# Reviewing a nanobody against a DRBM domain-containing protein

The starting design was a 123-residue nanobody that sat across the strands and neighbouring loops of its target, a DRBM domain-containing protein.

Target: MDVVELMEWLAERGCSVVFKADGERAQGRRWMVIVTGGALGAEGFFRADLSSAEACVEAALEHLAKQQISPFT

Starting design: QLQLQESGPGLVKPSETLSLTCTVSGGGSISEGYALGWIRQPPGKGLEWIGDIDHGGEAQYNPSLENRVTISVDTSKNQFSLKLSSVTAADTAVYYCARMDYDGGYITNKRVRGQGTLVTVSS

Structure prediction before any mutation:
Amino acid sequence: MDVVELMEWLAERGCSVVFKADGERAQGRRWMVIVTGGALGAEGFFRADLSSAEACVEAALEHLAKQQISPFT
Amino acid sequence: QLQLQESGPGLVKPSETLSLTCTVSGGGSISEGYALGWIRQPPGKGLEWIGDIDHGGEAQYNPSLENRVTISVDTSKNQFSLKLSSVTAADTAVYYCARMDYDGGYITNKRVRGQGTLVTVSS
């Protein structure tokens, strides 16, 4: 599942989702993902700052799995 | 214990600038493991991340708001501020200042965010 697919899947479930790359940041934190609301609940909030978009997708999917909200389960 | 308190006007007119201050007390300095920032919750909706600033002064903003938002810090007063320009009724929300963890933590514990302040955008 790529960034676009994950963002669409989350948006369909009412979440606000941000993916951002910032070339001025250190490589290990260049990418960020933030997911709020929707299927995570009104006070749901997840953030990861990682080295790649793929790592951010994996972190988000792992978090969703812990919440029992996964596109693969 | 780290304590966060929001302050600012509860009513803002459309097209004007929403301005809030977060006062930080009871804790040590901001560490490398987190930032302080702003989130909001429109009535009946989920939380939305606005932005944050780390101990080194590096700010990150929600791209949907980036053109209208500035977060700044006054270390002499242990204060962080939010300015959101050109507001509309869609900006009506409860605004929280909060601790932002970088390693995928939830910021749902009352000990890591303020009580929130309602800002209404209305003529």

All structures and outcomes here were computed predictions, and none was measured. Numbering is sequential along each chain, with no antibody scheme, and residues are the binder's unless marked as the target's.

Framework residues Ile39 and Trp49 and CDR3's Met100 gathered around target Phe45, while Gln41 and Leu47 hydrogen-bonded to the backbone of target Ala42. In CDR2, Asp52, Glu58 and Gln60 faced a charged patch formed by target Lys20, Asp22, Arg25 and Arg47.

## Step 1: glutamine 60 to threonine

Gln60 hydrogen-bonded to target Lys20 and Asp22 and rested against target Arg25. Threonine appeared to impair predicted binding and was dropped. No reliable pose emerged, perhaps because threonine was too short to reach those partners.

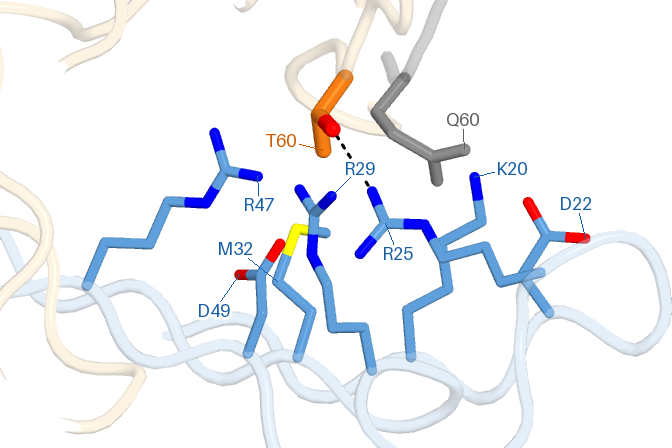
Glutamine 60 (gray) to threonine (orange), with target residues including Lys20, Asp22 and Arg25 in blue. Dashes in these pictures mark polar contacts in a single prediction; some don't hold up in repeat predictions, and the text doesn't count them.

## Step 2: glycine 104 to isoleucine

Gly104 in CDR3 had no lasting target contact. My reading of the prediction was that isoleucine left binding about unchanged, so glycine stayed. The added side chain found no steady partner either.

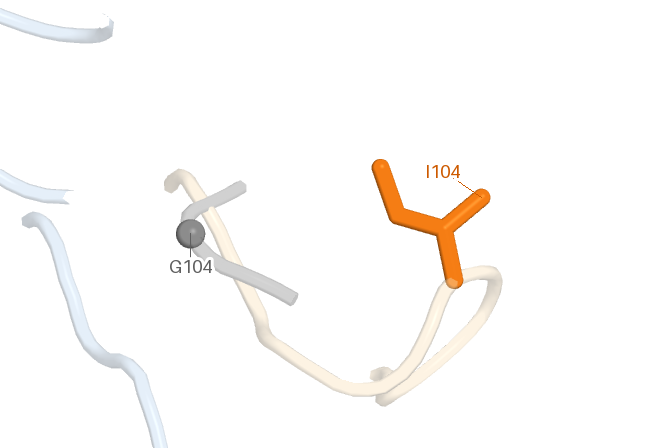
Glycine 104 to isoleucine, with the old binder overlaid on the new pose and no target residue nearby.

## Step 3: methionine 100 to phenylalanine, isoleucine 107 to valine

Met100 lay against target Phe45, which Ile107 only grazed. Bearing both changes, the binder was predicted to bind more strongly and became the parent sequence, the base for further changes.

Phe100 kept the contact with target Phe45. Val107 leaned on target Arg47 and formed a backbone-to-backbone hydrogen bond with it, Gly105 bonded likewise to target Asp49, and Tyr106 met target Ala48. Pairing CDR3 with this strand probably helped, though neither change could be credited alone.

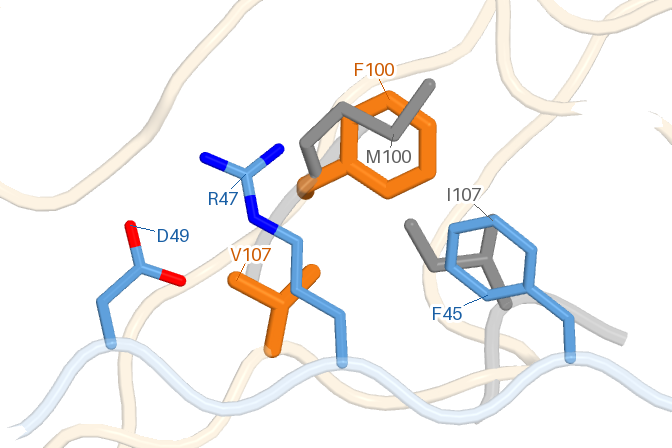
Methionine 100 to phenylalanine and isoleucine 107 to valine, overlaid on the new pose by target Phe45, Arg47 and Asp49.

## Step 4: glutamine 60 to histidine, tyrosine 102 to lysine

Gln60 hydrogen-bonded to target Asp22 and touched target Arg25, while CDR3's Tyr102 rested on target Arg29. The pair appeared to impair modelled binding and was discarded. The binder's placement became uncertain. Nearby target arginines may have repelled lysine, or histidine may have fitted poorly.

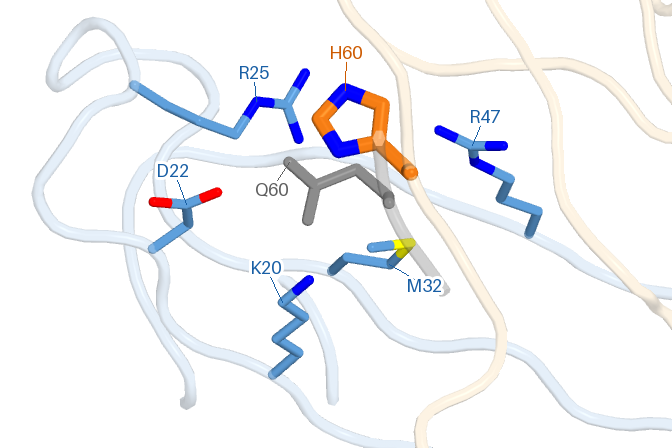
Glutamine 60 to histidine, near target Lys20, Asp22 and Arg25.

## Step 5: phenylalanine 100 to isoleucine, tyrosine 102 to serine

The two rings lay against target Phe45 and Arg29, respectively. I read the prediction as weaker binding, and the parent sequence stood. Ile100 still reached target Phe45, but Ser102 only brushed target Arg29, and Gln41 lost its bond to target Ala42. Losing aromatic surface at either position could have been responsible.

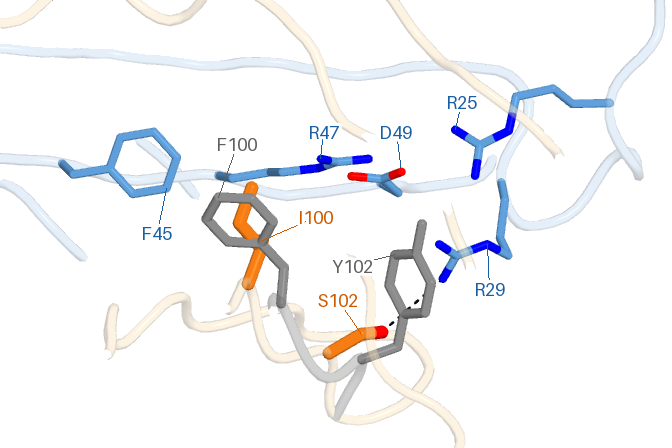
Phenylalanine 100 to isoleucine and tyrosine 102 to serine, near target Arg29, Phe45 and Arg47.

## Step 6: serine 29 to leucine, tyrosine 106 to leucine

Ser29 in CDR1 had no steady partner, whereas Tyr106 covered target Phe46, Ala48 and Ala59. With both leucines, the binder was expected to bind about as strongly, and neither was carried forward. Leu29 stayed unengaged, Leu106 touched only target Ala48, and Arg111 replaced Asn109 against target Phe45.

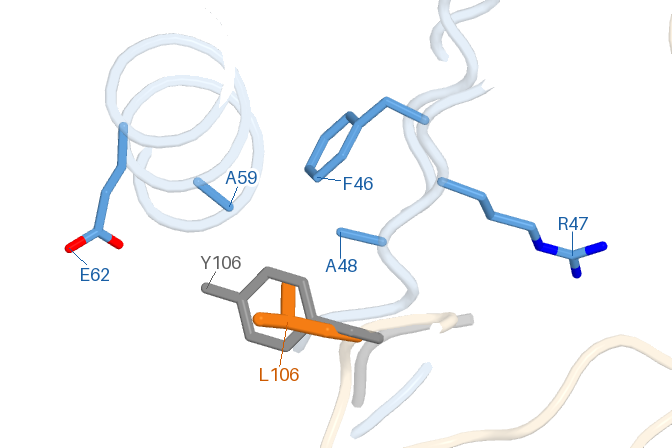
Tyrosine 106 to leucine, near target Phe46, Ala48 and Ala59.

## Step 7: aspartate 103 to glutamate

Asp103 in CDR3 made no consistent target contact. Glutamate appeared to have no real effect on predicted binding and was not kept. It preserved the charge and also lacked a partner, which probably explained the result.

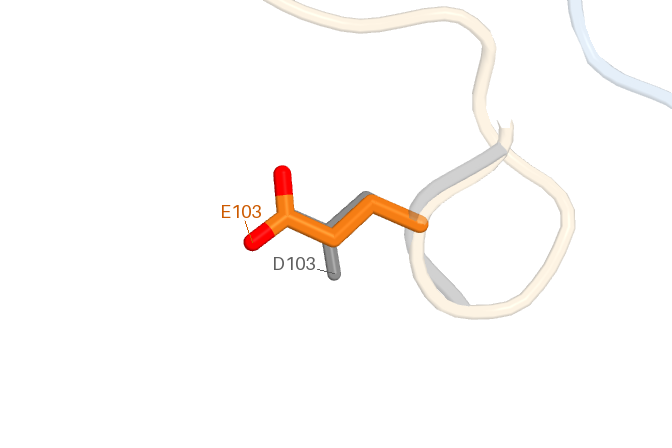
Aspartate 103 to glutamate, with no target residue close enough to show.

## Step 8: aspartate 52 to threonine

Asp52 formed a salt bridge with target Arg47. Judging by the prediction, threonine weakened binding greatly, so aspartate stayed. The variant had no dependable pose, suggesting that this charge pair anchored the interface and a neutral hydroxyl could not replace it.

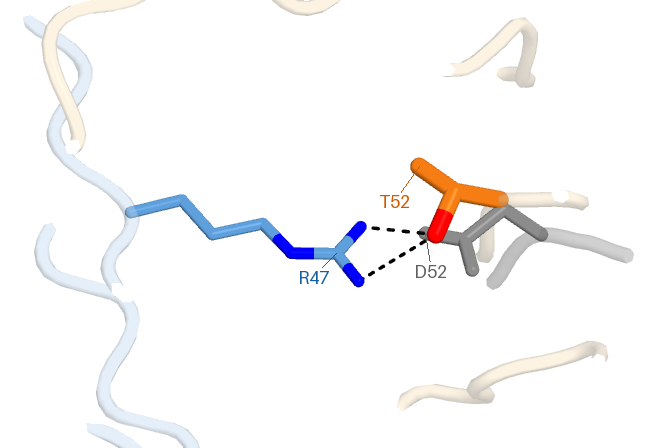
Aspartate 52 to threonine, beside target Arg47.

## Step 9: phenylalanine 100 to tryptophan

Phe100 sat against target Phe45. Bearing tryptophan, the binder had much the same computed affinity, and the parent sequence remained. Trp100 held that contact, joined by Ile39 and Arg111 as Asn109 withdrew. The site apparently accepted a larger ring without rewarding it.

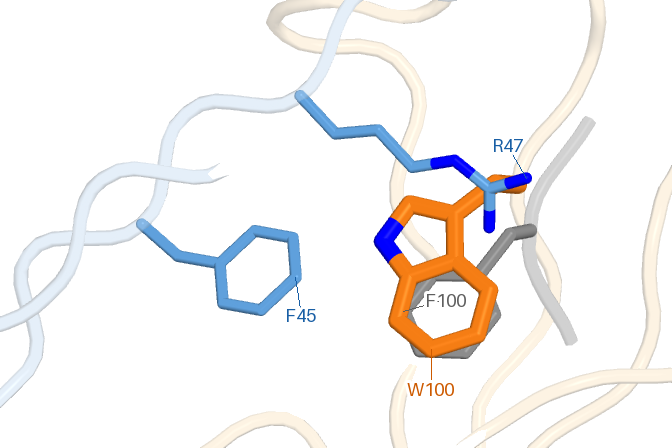
Phenylalanine 100 to tryptophan, beside target Phe45 and Arg47.

## Step 10: tyrosine 106 to asparagine

Tyr106 lay across target Phe46, Ala48 and Ala59. Asparagine appeared to leave modelled binding about level and was not adopted. Asn106 touched target Leu50 instead, and the backbone bonds from Gly105 and Val107 disappeared. New contacts, including a hydrogen bond from Tyr102 to target Arg47, may have compensated.

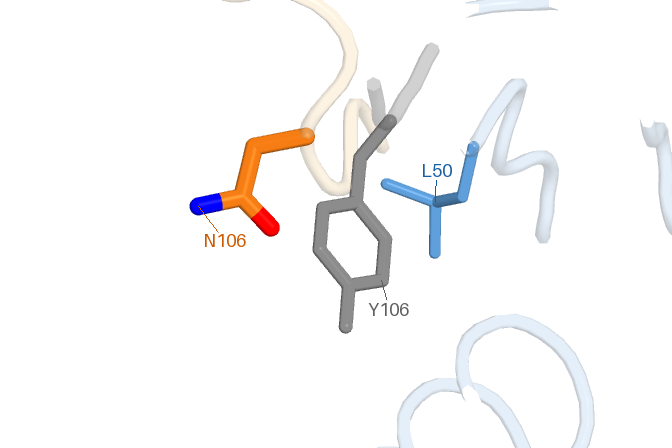
Tyrosine 106 to asparagine, overlaid on the new pose beside target Leu50.

## Step 11: asparagine 109 to tryptophan

Asn109 in CDR3 touched target Phe45. My reading was that tryptophan strengthened predicted binding, and this variant became the parent sequence.

Trp109 and Ile39 both pressed on target Phe45, and Leu47 settled against target Thr36, although Arg113 lost its salt bridge to target Glu43. The broad indole ring probably buried the target's phenylalanine better than a small polar amide had.

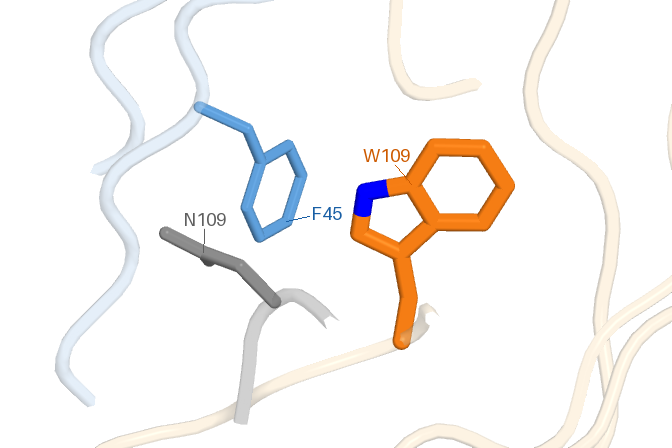
Asparagine 109 to tryptophan, overlaid on the new pose beside target Phe45.

## Step 12: phenylalanine 100 to glutamine, valine 107 to tryptophan

Phe100 contacted target Phe45, and Val107 held target Arg47 through packing and a backbone bond. Carrying both changes, the binder was predicted to bind far less strongly and was set aside. It could not be placed with confidence. Polarity at 100, crowding at 107, or both may have been the cause.

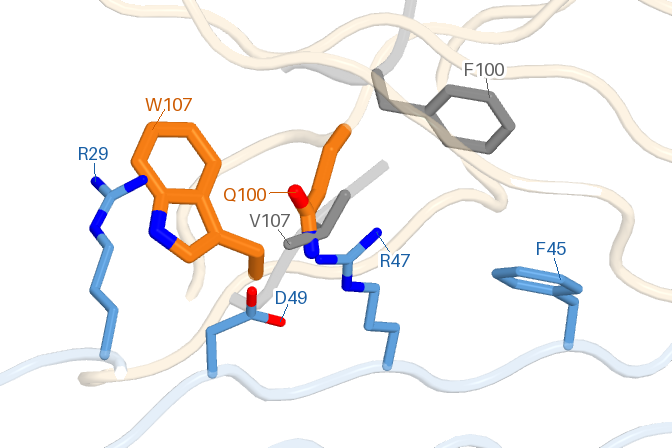
Phenylalanine 100 to glutamine and valine 107 to tryptophan, near target Phe45, Arg47 and Asp49.

## Step 13: tyrosine 106 to leucine

Tyr106 still covered target Phe46, Ala48 and Ala59. Leucine appeared to improve predicted binding and entered the parent sequence.

Leu106 rested on target Phe46, Tyr102 gained a hydrogen bond to target Arg25, and Val107 reached target Asp49. The smaller side chain may have let the loop settle. This change had brought no gain in step 6, alongside Leu29 and without Trp109, so its value seemed to depend on context.

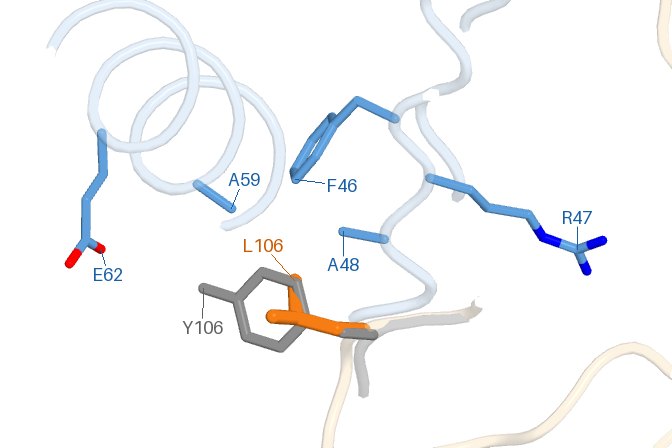
Tyrosine 106 to leucine, beside target Phe46, Ala48 and Ala59.

## Step 14: glutamine 60 to lysine, valine 107 to glutamine

Gln60 now hydrogen-bonded to target Arg25, while Val107 lay along target Arg47 and Asp49. I took the prediction to mean much weaker binding, and both changes were dropped.

Lys60 put a positive charge beside target Arg25, and Gln107 lost steady contact. The backbone bonds from Tyr61 to target Lys20 and from Gly105 to target Asp49 also went. Repulsion and disrupted strand pairing plausibly outweighed new contacts from Phe100 and Tyr102.

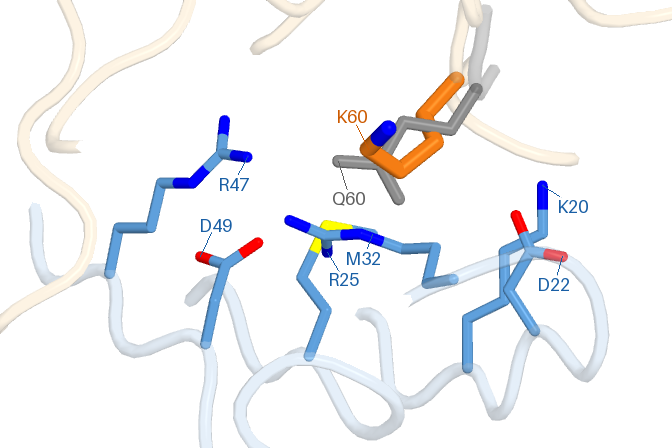
Glutamine 60 to lysine, near target Lys20, Asp22 and Arg25.

## Step 15: leucine 106 to isoleucine

Leu106 leaned on target Phe46. Bearing isoleucine, the binder was expected to bind with similar strength, so leucine stayed. Ile106 made the same contact, suggesting that branching mattered little here.

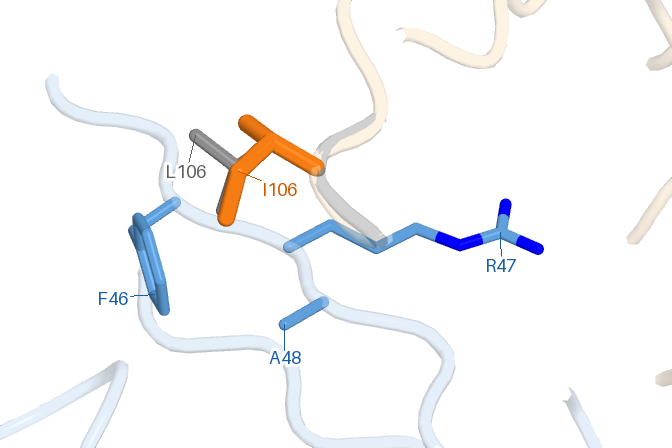
Leucine 106 to isoleucine, near target Phe46, Arg47 and Ala48.

## Step 16: valine 107 to tyrosine

Val107 bonded to the backbone of target Arg47 and nestled against target Arg47 and Asp49. Tyrosine appeared to impair predicted binding severely and was rejected.

Tyr107 kept those contacts, so they did not explain the loss. Elsewhere, Gln60 and Tyr102 lost their hydrogen bonds to target Arg25, though Glu58 gained a salt bridge to it. The bulky ring may have shifted the binder.

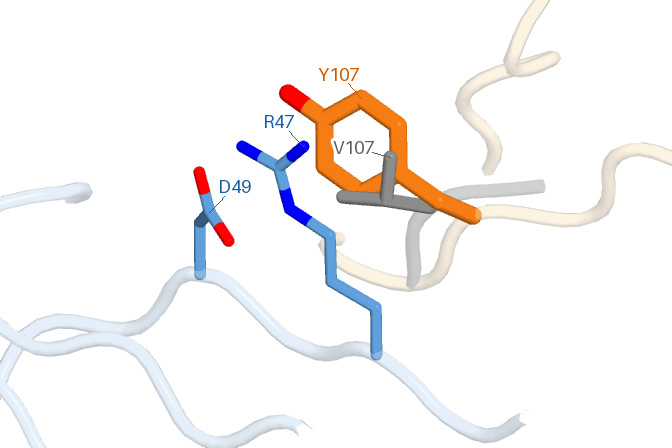
Valine 107 to tyrosine, beside target Arg47 and Asp49.

## The resulting design and what the predictions favored

The best design came from step 13: QLQLQESGPGLVKPSETLSLTCTVSGGGSISEGYALGWIRQPPGKGLEWIGDIDHGGEAQYNPSLENRVTISVDTSKNQFSLKLSSVTAADTAVYYCARFDYDGGLVTWKRVRGQGTLVTVSS

It carried methionine 100 to phenylalanine, tyrosine 106 to leucine, isoleucine 107 to valine and asparagine 109 to tryptophan. Its predicted binding was far better than the starting design's, with moderate confidence in the interface.

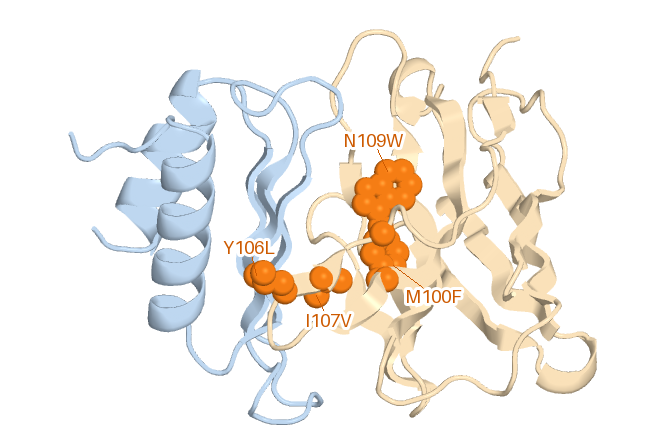
The whole final complex, with the target pale blue, the binder pale orange and the changed side chains as orange spheres.

The predictions favored hydrophobic cover for the target's two phenylalanines: tryptophan at binder position 109 for target Phe45, and leucine or isoleucine at 106 for target Phe46. Phenylalanine and tryptophan served about equally at 100, although Phe100 was not among the final contacts. Framework residues Ile39, Gln41, Leu47 and Trp49 supported the interface but were never varied.

They also favored compact valine at 107, with the CDR3 backbone paired to target Arg47 and Asp49. The charged patch was best met by acidic Asp52 against target Arg47, and by neutral, hydrogen-bonding Gln60 and Tyr102 against target Arg25.

The clearest things to avoid were removing the acid at 52, placing a large ring at 107 and shortening Gln60. Lysine near the target's arginines also looked unfavorable, though it was tried only in paired changes. Changes at the unengaged positions 29, 103 and 104 brought no predicted gain.